Side-chain changes in a minibinder against the RQC P-site tRNA stabilizing factor

The starting design was a helical minibinder of 68 residues, modelled against the RQC P-site tRNA stabilizing factor. Nothing here was measured: all structures and outcomes were computed.

Target sequence: MRIDKYLKVSRVIKRRTVANEVCEQGRVKINDKIAKPGSEVKVGDIIEIQFGNNTTTIEITRVSEHVAKDDAKEMYILK

Starting design: SPDETFNFLMSILKKMSKKELKEFQKETVRMLRERGVDVDEVEEEMTEEDLQEDIAILLFILMMLYNQ

Here is the predicted structure of the unmutated complex.
């Protein structure tokens, strides 16, 4: 699954267009490497998103195309 | 710097009421769409923290578009 879609489906980022642009701006890392919007993700990947003093780090535990809002937090472990 | 701009925007947004945040979010989305950005809708309810973060990133994107 593309990282921009993953971020939106997991509700880590609420908008697909924002997830795409955040990646384009070099603000997302997969396993310490800067990601592109189309970078693929898998279970066990460590995702870091950073703006200013705000850093979000997650470990992917589930990859799924469709997830209900109430289940979205089960897709990752917040670090 | 972009990070300093983000921190400044967050500091302003944290002082706004939820009603003000919702109105500002709508305006920020409109501004991006006027510049040709296909901003997708969010159908799910956002918390104040979600609104603050969403607006800050949207404004950051708008600023990047002006610098092109």
């Amino acid at each position: 699954m593309r990282i921009d879609k993953y971020l939106k489906v997991s509700r880590v980022i609420k908008r697909r267009t924002v997830a795409n642009e955040v990646c384009e701006q070099g603000r997302v890392k997969i396993n310490d490497k800067i990601a592109k919007p189309g970078s693929e993700v898998k279970v066990g990947d460590i995702i870091e998103i950073q703006f200013g003093n705000n850093t979000t780090t997650i470990e992917i535990t589930r990859v799924s195309e469709h997830v209900a809002k109430d289940d979205a937090k089960e897709m990752y472990i917040l670090k | 710097s972009p990070d300093e701009t983000f921190n400044f925007l967050m500091s302003i947004l944290k002082k706004m009421s939820k009603k003000e945040l919702k109105e500002f979010q709508k305006e920020t989305v409109r501004m991006l769409r006027e510049r040709g950005v296909d901003v997708d809708e969010v159908e799910e309810e956002m918390t104040e923290e979600d609104l603050q973060e969403d607006i800050a990133i949207l404004l950051f994107i708008l600023m990047m578009l002006y610098n092109q």

On binder helix 1, D3 formed a salt bridge with target R27, and F6 lay against target F51. The loop before helix 3 ran along a basic stretch of the target, where binder D40 hydrogen-bonded to target R15, R16 and T17, and binder E44 paired with target R11. Helix 3 directed D50 and D54 at target K14 and R15, respectively, and set I57, L58 and I61 around target V18. In each round, changes were judged against the baseline, the best design up to that point.

Round 1. The binder bearing D3N and I57F was predicted to hold the target better than the starting design, and became the baseline. On helix 3, I57 had touched target V18 and F51, whereas the larger phenylalanine also reached V22, Q25 and R27. On helix 1, N3 traded the salt bridge to target R27 for a hydrogen bond. Fuller packing by the ring probably supplied the gain, although the two changes were not tested apart.

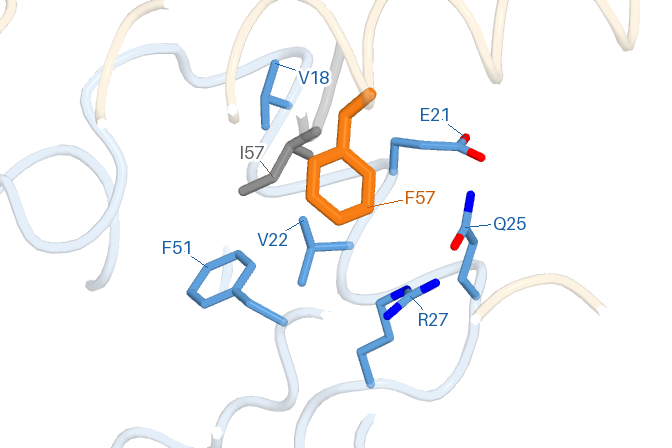
I57F beside target V18, E21, V22, Q25, R27 and F51, with the old side chain gray, the new one orange and target residues blue. Dashes in these pictures mark polar contacts in a single prediction; a bond that most other predictions lack is treated as absent in the text.

Round 2. Introducing Q25Y and V29E into binder helix 2 brought a steep decline in predicted binding. Both positions had only grazed target R15. The tyrosine now hydrogen-bonded to it and the glutamate formed a salt bridge, but binder R33 also came near that arginine. Repulsion between the positive charges may have contributed, though the otherwise favorable contacts left so large a loss poorly explained.

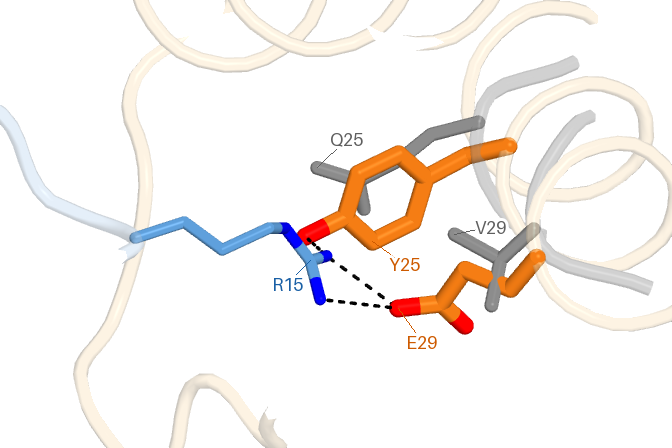
Binder changes Q25Y and V29E with target R15.

Round 3. With D54E engineered into helix 3, the binder was an essentially unchanged partner in the model, and D54 stayed. The longer acid kept the salt bridge to target R15 and reached target V18, while binder L58 lost touch with that arginine. Either carboxylate appeared to serve.

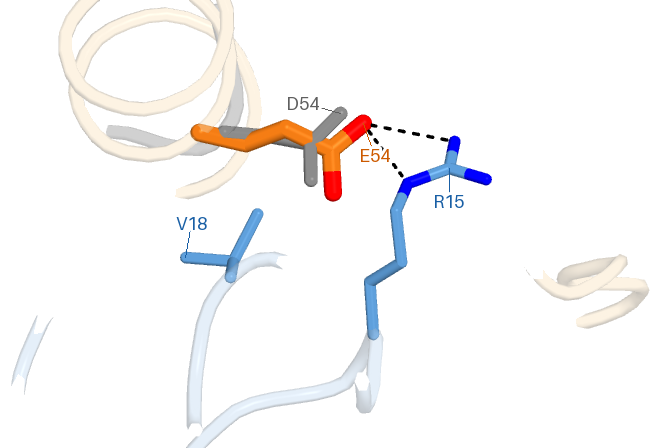
D54E with target R15 and V18.

Round 4. Swapping in D50W and D54E left a weaker predicted binder, and the baseline stood. Tryptophan on helix 3 spread over target V12, I13, K14 and F51 but gave up the salt bridge to K14, and binder helix 1 lost contacts with target R27, F51 and G52. Since D54E alone had been neutral, D50W was the likely cause. Added nonpolar contact apparently did not make up for these losses.

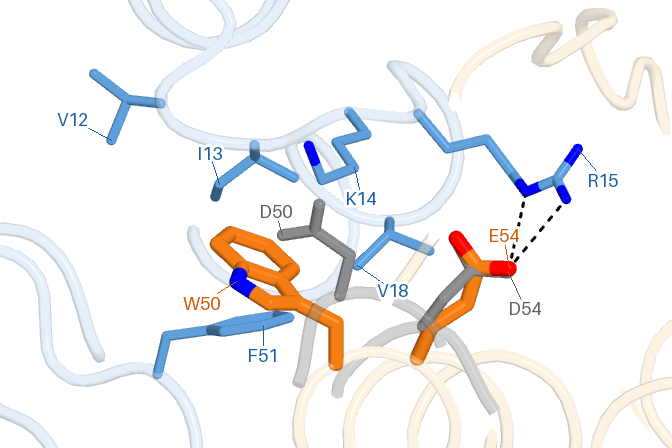
D50W and D54E with target V12, I13, K14, R15, V18 and F51.

Round 5. The computed affinity of the N3T variant came out far behind the baseline. Asparagine on helix 1 had hydrogen-bonded to target R27 and rested against target G52, while threonine only brushed R27. Its shorter, branched side chain probably could not place a polar group far enough out.

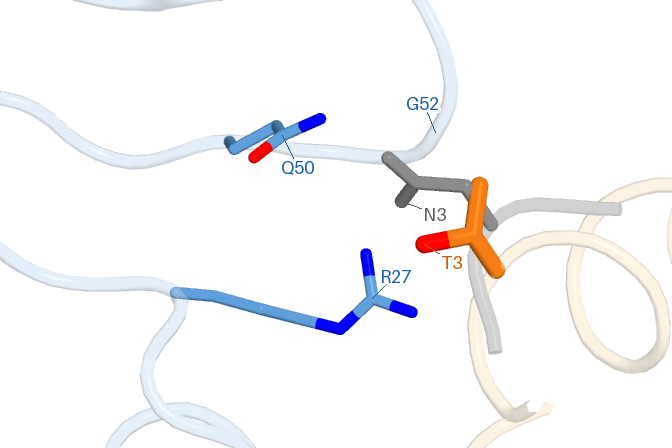
N3T with target R27, Q50 and G52.

Round 6. For predicted binding, E53P with F60S was severely detrimental. In the baseline, E53 had lain at the edge of target F51, and F60 against target Q25. The variant could not be placed reliably on the target, so its contacts were unknown. Proline lacks the amide hydrogen that a helix needs and may have distorted helix 3, although the small serine could also have cost packing.

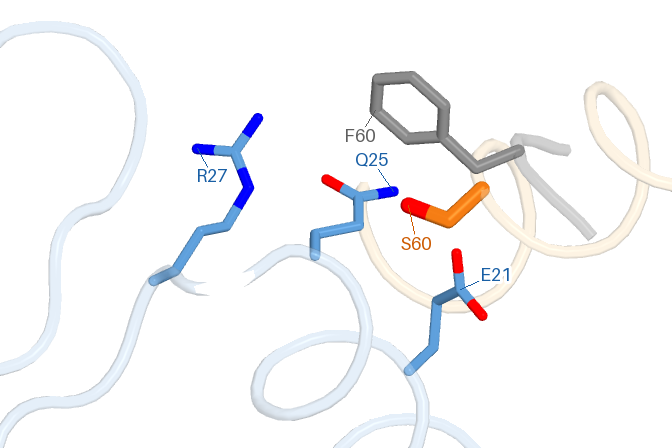
F60S, with the variant laid onto the baseline's pose, near target E21, Q25 and R27.

Round 7. The binder carrying D38E and F57Y was modelled as binding far worse than the baseline. Loop residue 38 kept its backbone hydrogen bond to target T17. Y57 retained the phenylalanine's neighbors and added a hydrogen bond to target R27, but binder P2 lost its own bond to that arginine, N3 left target G52, and D40 lost a backbone bond to target T17. The hydroxyl may have unsettled a closely fitted site, though this round alone could not assign the blame.

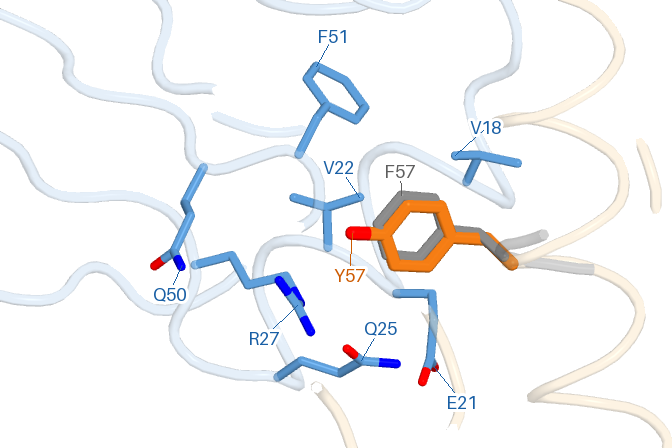
F57Y among target V18, E21, V22, Q25, R27, Q50 and F51.

Round 8. Introducing D50E and F60M into helix 3 improved predicted binding, and both entered the baseline. E50 preserved the salt bridge to target K14, and the backbone of binder E45 gained a hydrogen bond to the same lysine. M60 made less contact with target Q25 than F60 had. The longer acid may have positioned the lysine better, but neither change could be credited separately.

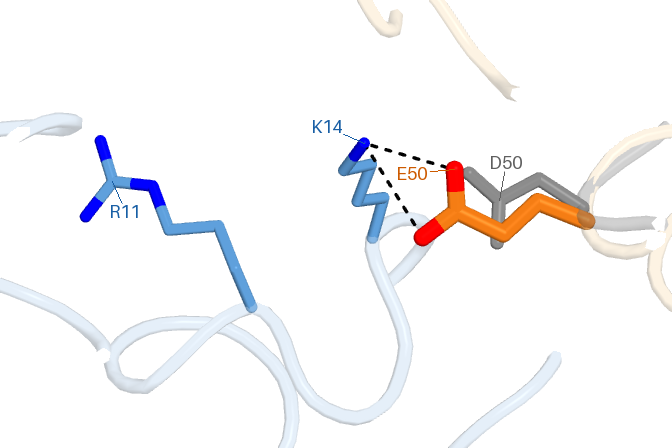
D50E with target R11 and K14.

Round 9. With E53I built into helix 3, the binder became a tighter predicted partner and the new baseline. Glutamate had scarcely met target F51, whereas isoleucine settled against the ring. In the loop, binder D40 also gained a salt bridge to target K8. A nonpolar side chain presumably suited the aromatic surface better than a charge that prefers water.

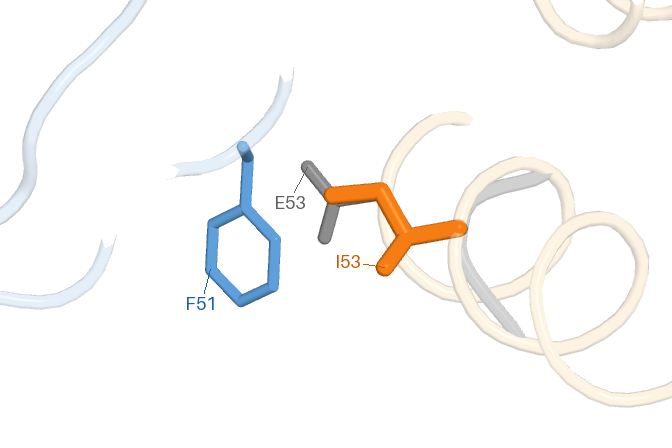
E53I with target F51.

Round 10. Swapping in D38E alone left an about equally good binder by prediction, and it was not kept. This loop position bonded to target T17 through its backbone, which either acid could do. Although the baseline had since changed, the result pointed to F57Y as the source of the loss in round 7.

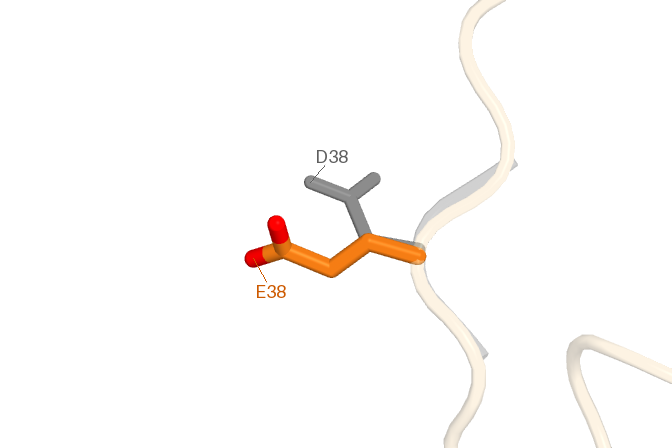
D38E, with no target residue near enough to be drawn.

Round 11. The predicted affinity of the variant with E41D and E45Q came out about even, leaving the baseline in place. In the loop, residue 41 lost a marginal contact with target K8, and residue 45 kept its backbone bond to target K14. Neither side chain seemed to contribute much.

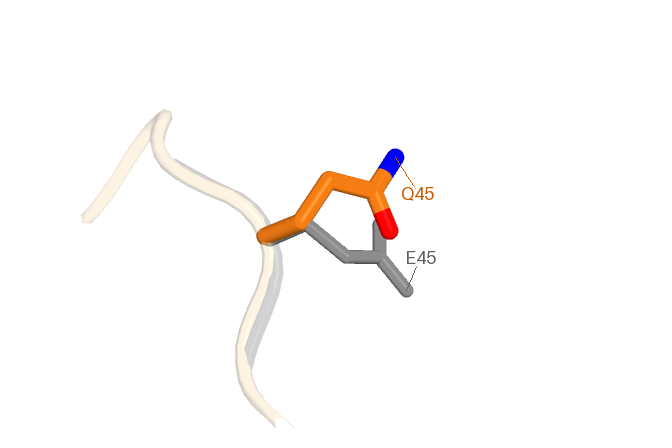
E45Q, with no target residue within drawing range.

Round 12. V39T with I53L was roughly neutral for computed binding, and neither was adopted. In the loop, valine had leaned on target R15, while threonine only skirted target R15 and T17. Leucine at 53 maintained the contact with target F51, suggesting that either aliphatic shape could cover the ring.

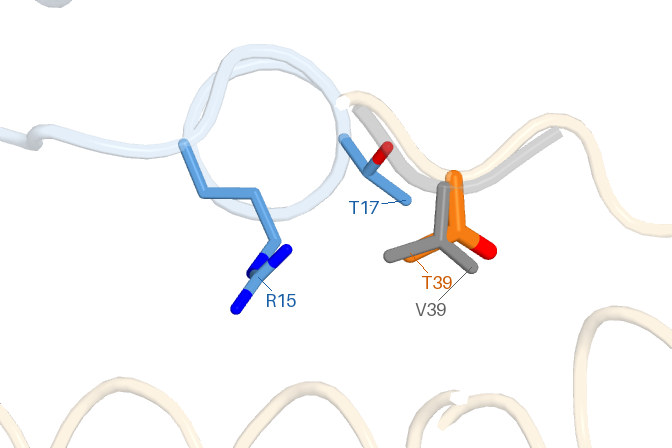
V39T with target R15 and T17.

Round 13. The binder bearing F6Y and M64K was expected to bind about as well as the baseline, which was retained. On helix 1, tyrosine met target F51 and G52 as phenylalanine had. Near the end of helix 3, lysine turned a faint contact with target E21 into a salt bridge. Such pairs often yield little when exposed to water, which may have applied here.

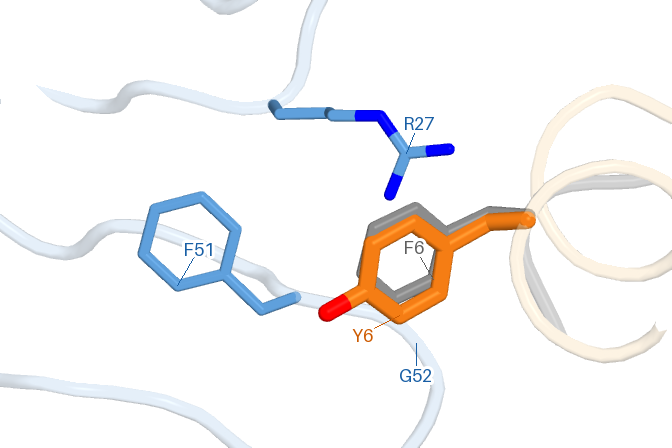
F6Y with target R27, F51 and G52.

Round 14. Introducing N3D and Q25R into the binder produced no clear shift in predicted binding, and neither was carried forward. D3 regained the salt bridge to target R27 but lost the asparagine's contacts with target G52. On helix 2, R25 put a positive charge near target R15, which glutamine had hardly reached. These effects may have been small or may have cancelled.

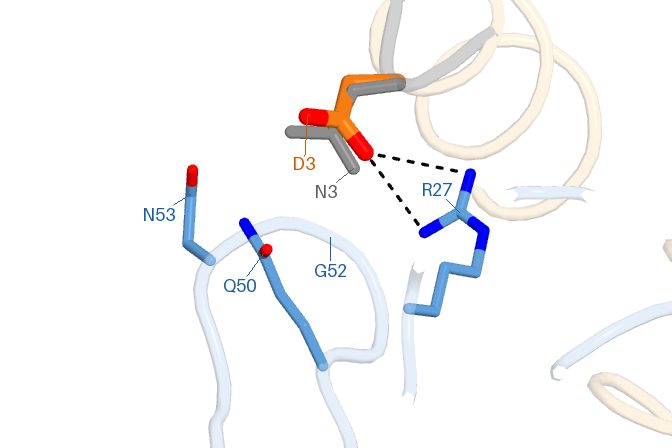
N3D with target R27, Q50, G52 and N53.

Round 15. Swapping in L58W left a binder predicted to be weaker than the baseline. On helix 3, tryptophan kept the leucine's contacts with target R15 and V18 and added T17. Elsewhere, binder N7 gained a hydrogen bond to target N53, but N3 lost its bond to the backbone of target G52, and D40 its salt bridge to target K8. The bulky ring may have shifted the binder's seating.

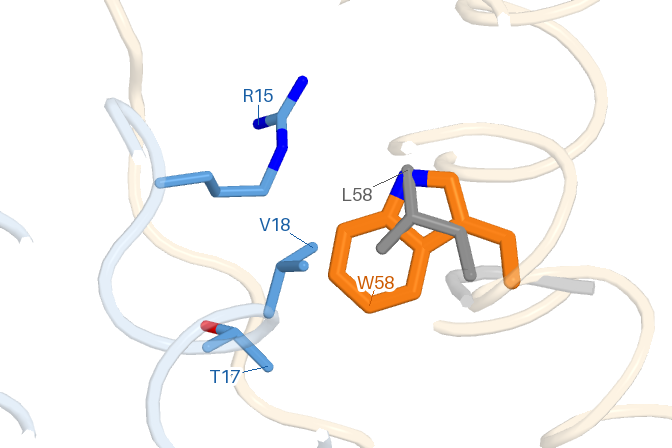
L58W with target R15, T17 and V18.

Round 16. V42Y with D54W was strongly detrimental to modelled binding, and both were discarded. Loop residue 42 still lay against target K14 and R15. On helix 3, W54 met target I13, V18 and F51 at the price of the salt bridge to R15, and binder N3 came away from target G52. As in round 4, replacing a paired acid with a large ring was a plausible cause, though V42Y could not be excluded.

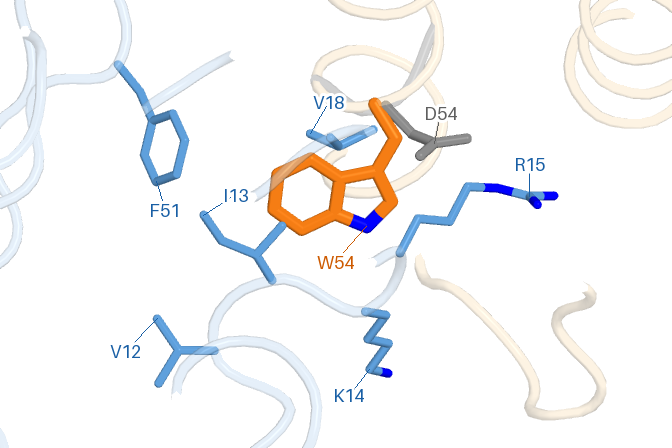
D54W with target V12, I13, K14, R15, V18 and F51.

The best design was the baseline set in round 9. It carried D3N, D50E, E53I, I57F and F60M, and was predicted to bind far better than the start, with a confidently modelled interface.

Final design: SPNETFNFLMSILKKMSKKELKEFQKETVRMLRERGVDVDEVEEEMTEEELQIDIAFLLMILMMLYNQ

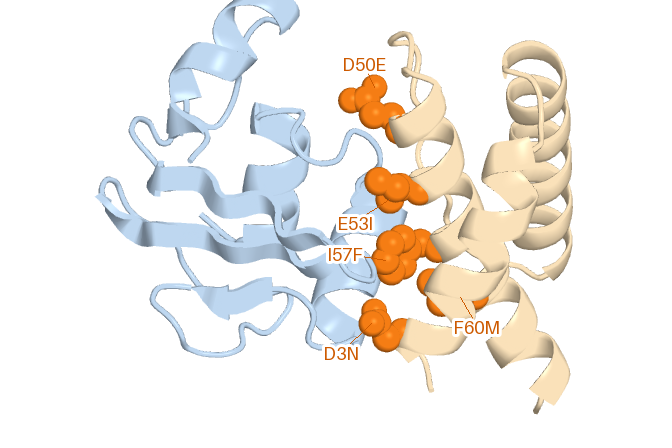
The final complex, with the target pale blue, the binder pale orange and side chains that differ from the start as orange spheres.

The predictions favored a binder that met the target's basic stretch with acids and its neighboring nonpolar patch with well-fitted hydrophobic groups. Binder E50 paired with target K14, and either acid at 54 with target R15. In the loop, D40 and E44 engaged target K8 and R11, while backbone hydrogen bonds held target K14, R15 and T17. Around target V18 and F51, the favored binder residues were phenylalanine at 57, isoleucine or leucine at 53, and leucine at 58, with an aromatic ring at 6 alongside. Position 3 did best with asparagine or aspartate facing target R27, and positions 38, 39, 41 and 45 tolerated conservative changes.

The predictions disfavored threonine at binder position 3, tryptophan at 58 and, by inference, tyrosine at 57. They also went against variants with tryptophan in place of the acid at 50 or 54, proline at 53 together with serine at 60, or Q25Y with V29E on helix 2. Several of these made new contacts, so touching more of the target was no assurance of better predicted binding.